The target is a YokU family protein from Bacillaceae: MECLWCEEEGAETFLNTVYWELPDGSRSIELKNVPSVKCRACGVDYQEEDIIEKIETQLLLVETKQLPSSVNYEDFIKMPRCLKKNYLK

Our starting antibody Fv, numbered sequentially along each chain, is: VH: EVQLQQSGPELVKPGASVKISCKASGYDFTIFEMNWMKQSPEKSLEWIGEIYPLIGETTDNQKFKAKATLTVDKSSSTAYMQLKSLTSEDSAVYYCARNSFLYWGQGTSVTVSS VL: DIVLTQSPASLAVSLGQRATISCRASESLLDEDNDDLQWYQQKPGQPPKVLIYAADLLGSGVPARFSGSGSGTDFSLNIHPVEEDDIAMYFCQQSVDDPLTFGGGTKLEIK

All structures and binding outcomes here are computed predictions, not measurements.

## Mutant 1

We begin with VH E33S+S100T and VL Y53K+S60K. VH E33 touches target L83 and hydrogen-bonds to the K84 backbone, VH S100 and VL Y53 rest against target P80, and VL S60 grazes target Q66.

At a first pass, the prediction is that this hurts binding. No reliable pose emerges to tell us why, and the starting design remains the current lead.

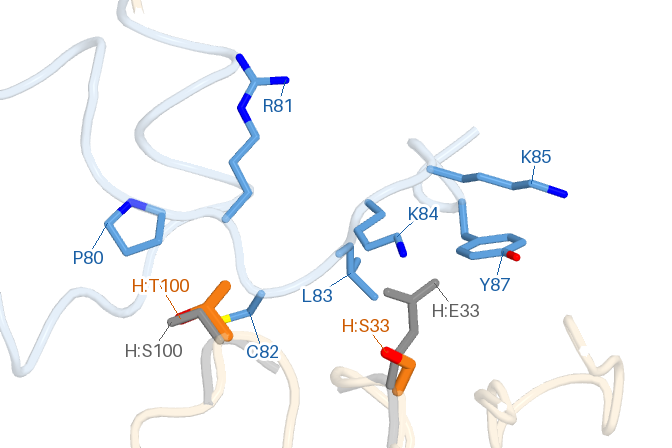
VH E33S+S100T is overlaid on the earlier pose near target P80, L83 and K84, with old side chains gray, new ones orange and target residues blue. Here and below, any dashes link polar atoms that lie close in one sampled model; some don't hold up in repeat predictions, and the text doesn't count them.

## Mutant 2

Next come VH N99V+L102T and VL N34M+L100Q. In CDR-H3, N99 touches target C82 and L102 touches target Q66. VL N34 meets target K78, while VL L100 brushes target K84.

In this variant, predicted binding is weaker than in the current lead. Its placement is uncertain, so the cause stays open.

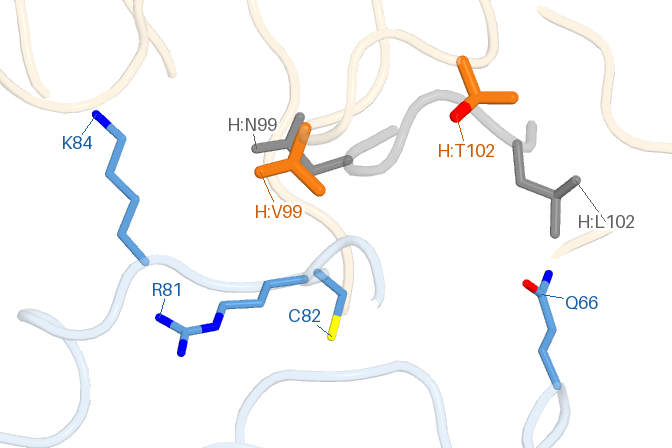
VH N99V+L102T appears near target Q66 and C82.

## Mutant 3

Now consider VH E50S+N99P+L102K with VL D56T. VH E50 and VL D56 form salt bridges to target K84 and K78, respectively, while VH N99 and L102 touch target C82 and Q66.

We try these, and modelled binding drops, without a dependable pose. Removing two partners for the target's lysines may contribute, as may proline's constraint on CDR-H3.

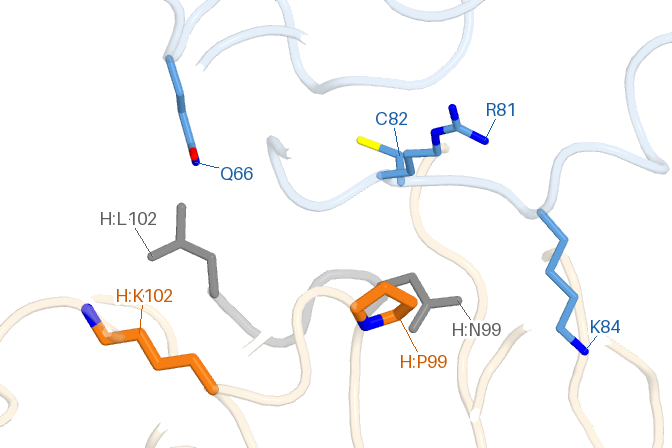
VH N99P+L102K is shown with target Q66 and C82.

## Mutant 4

Here we have VH F32L+Y103R and VL D33S. VH F32 lies against target C82, VH Y103 skims target Q66, and VL D33 has no consistent partner.

The prediction suggests that binding suffers. The geometry is unresolved, though losing the aromatic ring beside target C82 could matter.

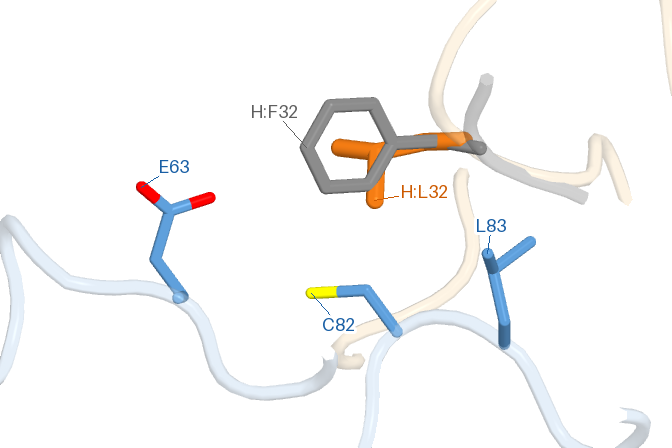
VH F32L is overlaid on the earlier pose beside target E63, C82 and L83.

## Mutant 5

This mutant combines VH S100N with VL L30I+N34V+P99T. VH S100 touches target P80, and VL N34, in CDR-L1, touches target K78. The other two make no lasting contact.

Here the computed binding is stronger, and this becomes the current lead. VH N100 and VL V34 keep the same partners. VL D33 gains a salt bridge to target K54 and VH E50 settles against target K84, while VL D98 loses its bridge to K84 and VH L102 leaves target Q66. Valine may suit the hydrocarbon stem of target K78, but we cannot divide the credit.

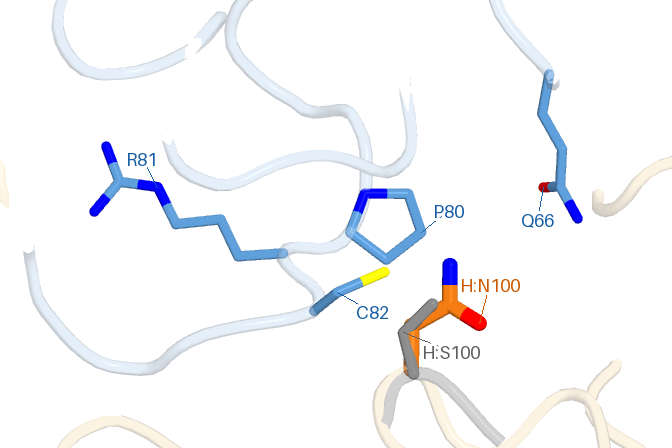
VH S100N sits near target P80, R81 and C82.

## Mutant 6

VH I31T changes a single CDR-H1 residue that only brushes target L83.

We try it, and predicted binding rises, so we keep it. Threonine makes the same glancing contact, which leaves the gain unexplained. Perhaps a smaller, polar side chain is more comfortable at the interface's edge.

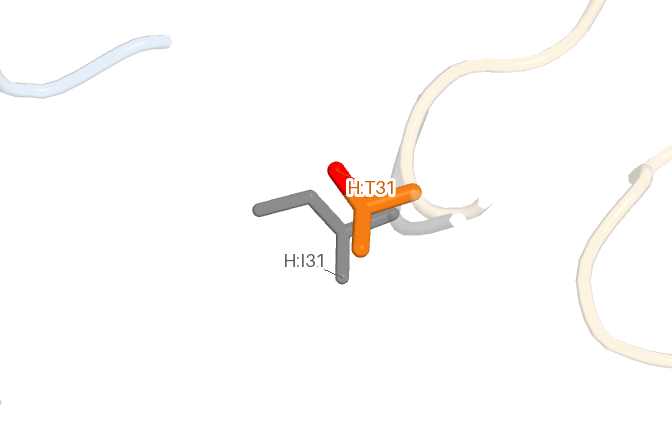
VH I31T is shown with no target residue close enough to draw.

## Mutant 7

Now take VH E33A+N99S and VL L57M+L100Y. VH E33, in CDR-H1, touches target L83, K84 and Y87, hydrogen-bonding to the last two. VH N99 meets target C82, VL L57 covers target D75, K78 and M79, and VL L100 grazes target K84.

The prediction is that this helps binding, and all four carry forward. VH A33 makes a backbone-to-backbone hydrogen bond with target C82, and VH S99 also bonds to that backbone. VL Y100 lies against target K84, while VL M57 retains target D75 and K78.

Nearby, VH E50 trades target K84 for packing and a hydrogen bond with Y87. VH T59 bonds to target N86, and VH E57 loses its salt bridge to target K85. Smaller VH side chains plausibly let the target backbone approach, although no mutation is isolated.

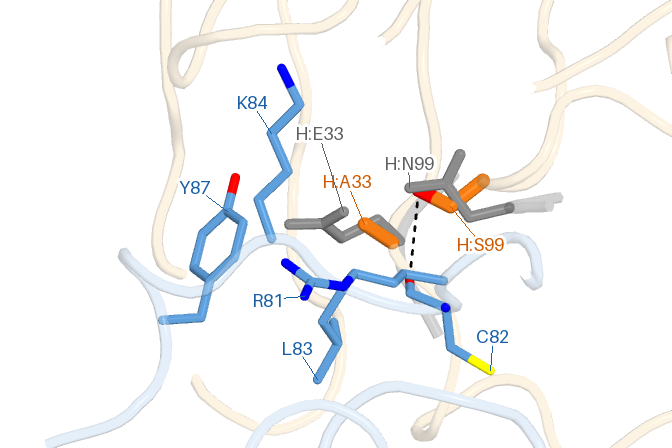
VH E33A+N99S appears with target C82, L83, K84 and Y87.

## Mutant 8

Next is VH Y52N with VL D56A+Y100F. VH Y52 rests on target L83 and Y87, VL D56 pairs with target K78, and VL Y100 contacts target K84.

In this variant, expected binding is far weaker than in the current lead. There is no trustworthy pose, but alanine cannot keep the salt bridge, and asparagine may be too polar for target L83 and Y87.

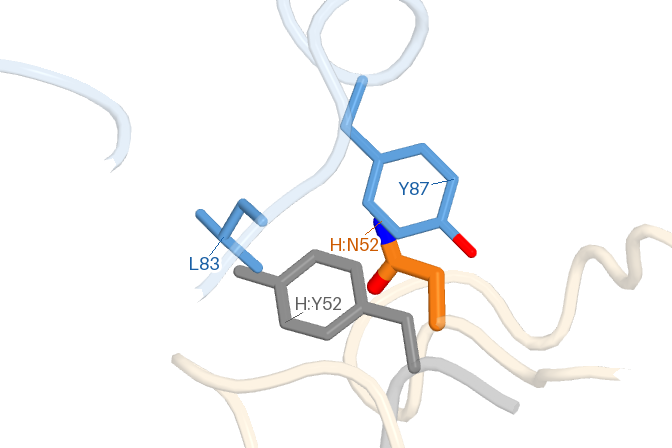
VH Y52N is drawn beside target L83 and Y87.

## Mutant 9

VH E57D+N100R comes with VL Y100G. The old residues touch target Y87, P80 and K84, in that order.

With these in place, modelled binding drops sharply, and no clear arrangement emerges. Glycine removes a whole packing surface, and arginine may be unwelcome along this positively charged stretch of target.

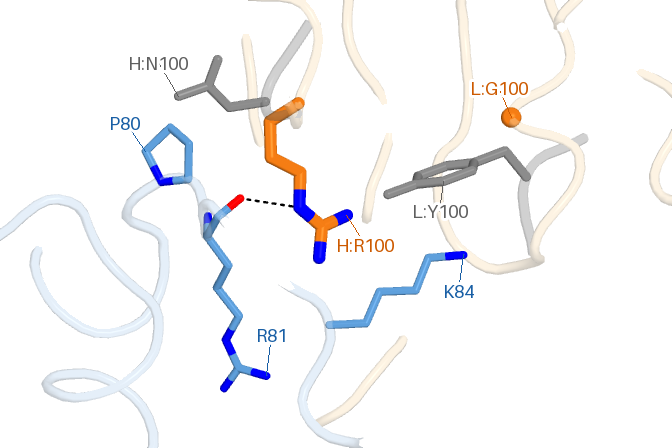
VH N100R and VL Y100G appear with target P80, R81 and K84.

## Mutant 10

VH N100G alone changes the CDR-H3 residue resting on target P80.

The prediction says this hurts binding badly, leaving no convincing pose. This time we can assign the loss to one position. Glycine probably gives up the packing against proline, and may also loosen the loop.

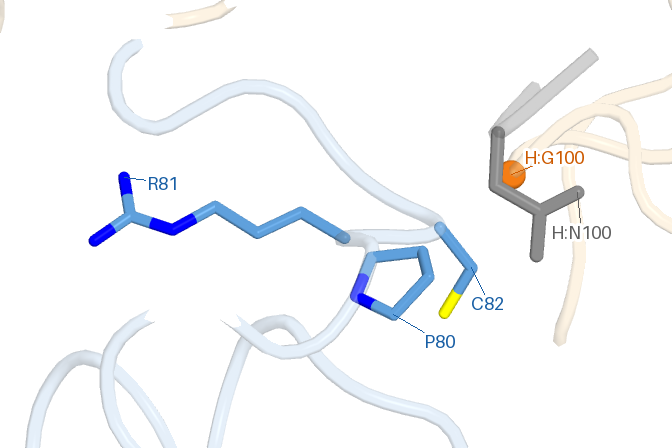
VH N100G is shown near target P80, R81 and C82.

## Mutant 11

Now we have VH D28T+Y52V+L102D. Only VH Y52, in CDR-H2, has steady partners, target L83 and Y87.

In this variant, predicted binding is stronger, making it the current lead. VH V52 keeps both partners, suggesting that a compact hydrophobic group suffices. VH T28 and D102 make no stable contact. VH T31 now meets target C82, while VH T59 loses its bond to target N86. Any of the three mutations could contribute.

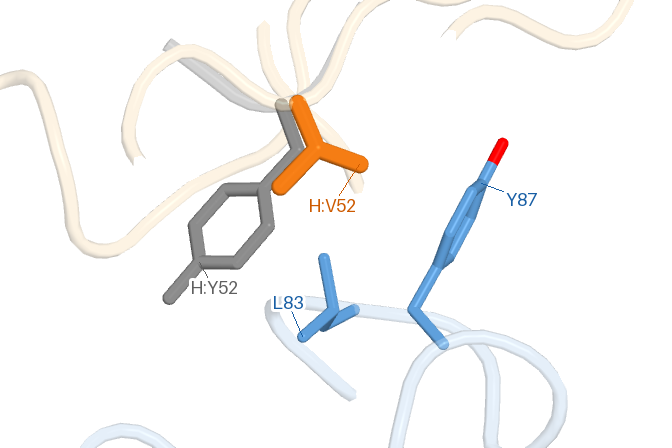
VH Y52V sits beside target L83 and Y87.

## Mutant 12

VL T99S removes one methyl group in CDR-L3, where the threonine makes a backbone hydrogen bond to target K84.

We try it, and computed binding falls. VL S99 and D97 both lose their backbone bonds to target K84, which instead engages the VL D98 backbone and forms a salt bridge with VH E50. Threonine's branch may hold the loop in a better shape. Notice that a new salt bridge does not guarantee improvement.

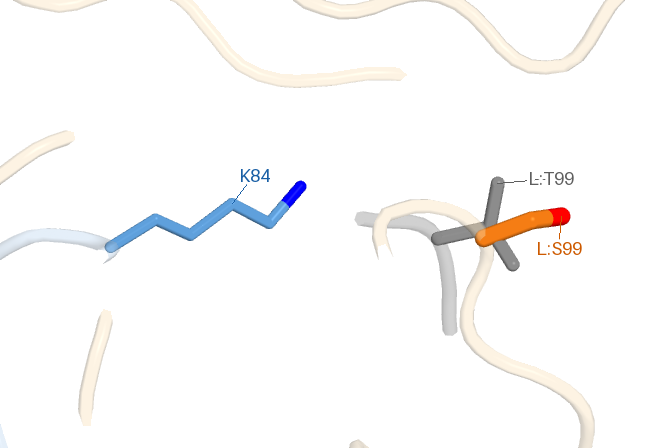
VL T99S is drawn with target K84.

## Mutant 13

Consider VH A33H+T59I and VL D56E+D98G. VH A33 bonds to the target C82 backbone, and VH T59 now bonds to target Y87. VL D56 pairs with target K78, and VL D98 skims target K84 and N86.

The prediction points to a large loss of binding, with no settled pose. Histidine may crowd the backbone contact, and isoleucine lacks threonine's hydrogen-bonding hydroxyl.

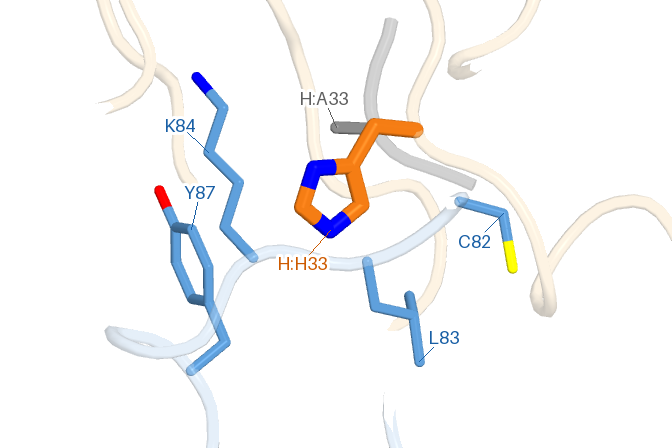
VH A33H appears near target C82, L83, K84 and Y87.

## Mutant 14

Next come VH T31W+A33F+N100W and VL T99Q. VH T31 and A33 engage target C82, VH N100 touches target P80, and VL T99 bonds to target K84.

Here modelled binding is much weaker than in the current lead. The placement is unreliable, but three large rings may simply not fit.

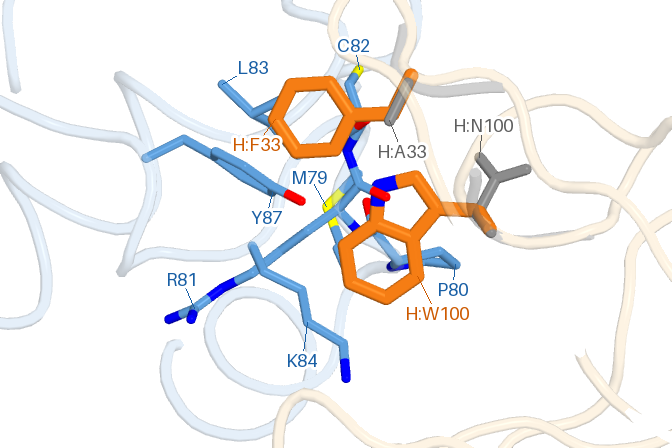
VH A33F+N100W is overlaid on the earlier pose near target P80, C82 and Y87.

## Mutant 15

This one joins VH A33W+S99A to VL D98Q+T99E. Both VH residues contact target C82. VL D98 brushes target K84 and N86, and VL T99 bonds to K84.

We try the set, and predicted binding falls steeply. VH W33 spreads across target C82, L83, K84 and Y87, but loses the backbone bond. VH A99 keeps target C82, while both mutated VL residues disengage.

Target K84 gains bonds to VH E50 and VL Y100, yet VH T31, V52 and E50 lose packing against target C82, L83 and Y87, respectively. Tryptophan may be wedging the surfaces apart.

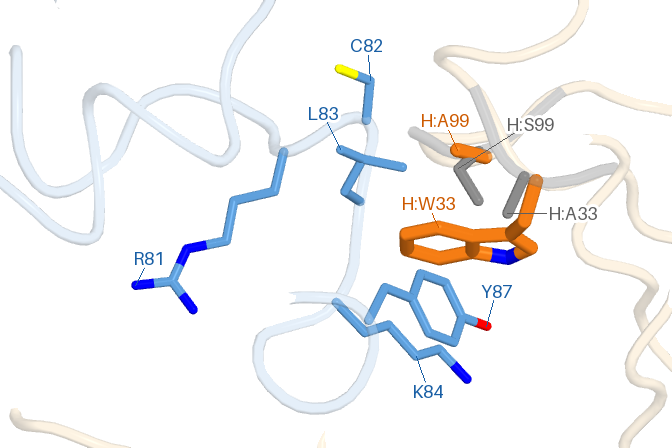
VH A33W+S99A is shown with target C82, L83, K84 and Y87.

## Mutant 16

Now take VH T59M+R98N+N100T and VL Y53E. VH T59 bonds to target Y87, VH R98 has no regular partner, and VH N100 touches target P80. VL Y53, a framework residue, spans target K78, M79 and P80.

The calculation suggests severe harm to binding and offers no firm pose. Replacing a broad aromatic surface with a charge beside methionine and proline is one plausible cause.

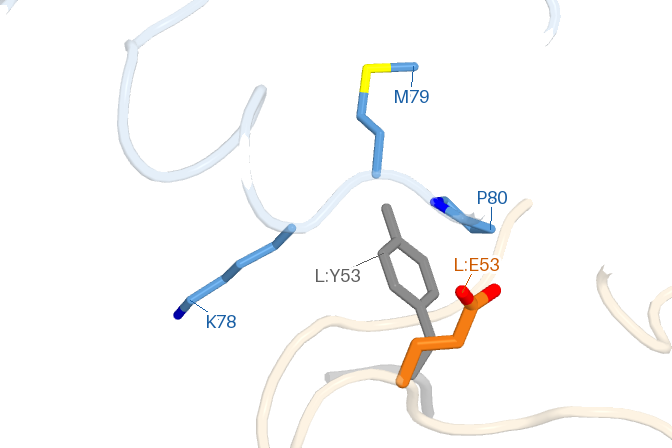
VL Y53E is overlaid on the earlier pose beside target K78, M79 and P80.

## Mutant 17

VL V34L adds one carbon to the CDR-L1 side chain touching target I77 and K78.

In this variant, predicted binding is far weaker than in the current lead. Leucine touches the same residues, so the contacts do not explain it. Valine's shorter shape, branched near the backbone, may fit better.

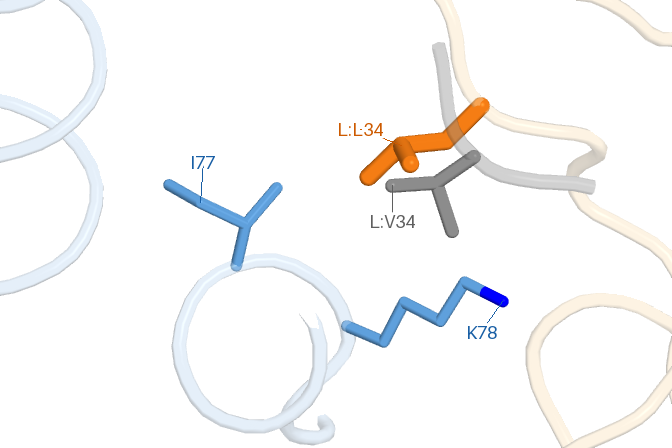
VL V34L sits beside target I77 and K78.

## Mutant 18

Here are VH F32L+V52I and VL D56S+D97T. VH F32 touches target E63 and C82, and VH V52 meets target L83 and Y87. VL D56 pairs with target K78, while VL D97 makes a backbone bond to target K84.

We try them, and computed binding drops a long way. Without a credible pose, we can only suspect the lost ring and salt bridge.

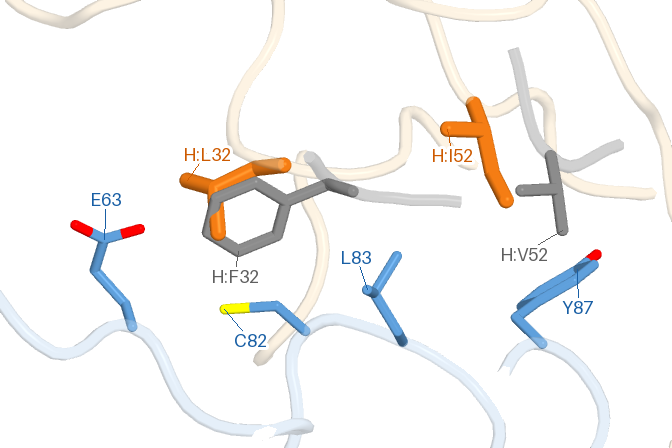
VH F32L+V52I appears with target E63, C82, L83 and Y87.

## What the predictions favor

The best design is mutant 11, which also carries the mutations from mutants 5, 6 and 7. It is predicted to bind far better than the start, with moderate confidence in its interface.

Its sequence is: VH: EVQLQQSGPELVKPGASVKISCKASGYTFTTFAMNWMKQSPEKSLEWIGEIVPLIGETTDNQKFKAKATLTVDKSSSTAYMQLKSLTSEDSAVYYCARSNFDYWGQGTSVTVSS VL: DIVLTQSPASLAVSLGQRATISCRASESLIDEDVDDLQWYQQKPGQPPKVLIYAADMLGSGVPARFSGSGSGTDFSLNIHPVEEDDIAMYFCQQSVDDTYTFGGGTKLEIK

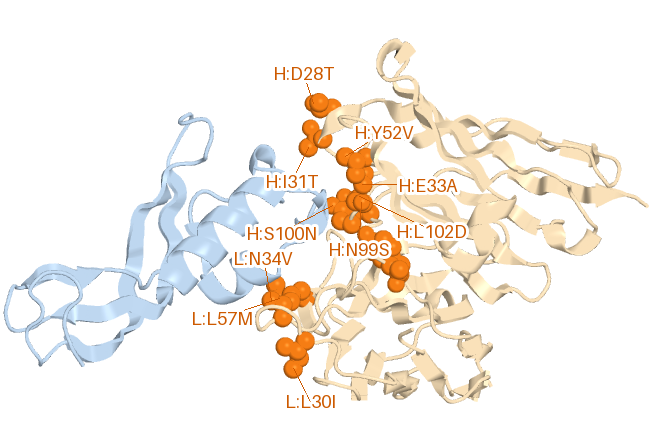
The final complex shows the target in pale blue and the binder in pale orange, with side chains changed from the start as orange spheres.

So what does this target want? The predictions favor a close fit along its stretch from K78 to Y87. At target C82, that means small residues at VH 33 and 99, flanked by VH T31 and F32. Target P80 takes VH N100 and aromatic VL Y53. Target L83 and Y87 take hydrophobic VH V52, with VH E50 and T59 hydrogen-bonding to Y87.

Around target K78, the favored design combines acidic VL D56 with nonpolar VL V34 and M57. Target K84 gets the ring of VL Y100 and backbone bonds from VL D97 and T99. Further acids complement the target's positive charge: VL E32 pairs with target R81 and K85, and VL D33 with target K54.

The clearest evidence comes from single mutations, which favor threonine over isoleucine at VH 31 and warn against glycine at VH 100, serine at VL 99 and leucine at VL 34. More tentatively, since these changes come only in combinations, the predictions favor avoiding bulk at VH 33 and preserving both the VL D56 salt bridge and the rings at VH 32 and VL 53.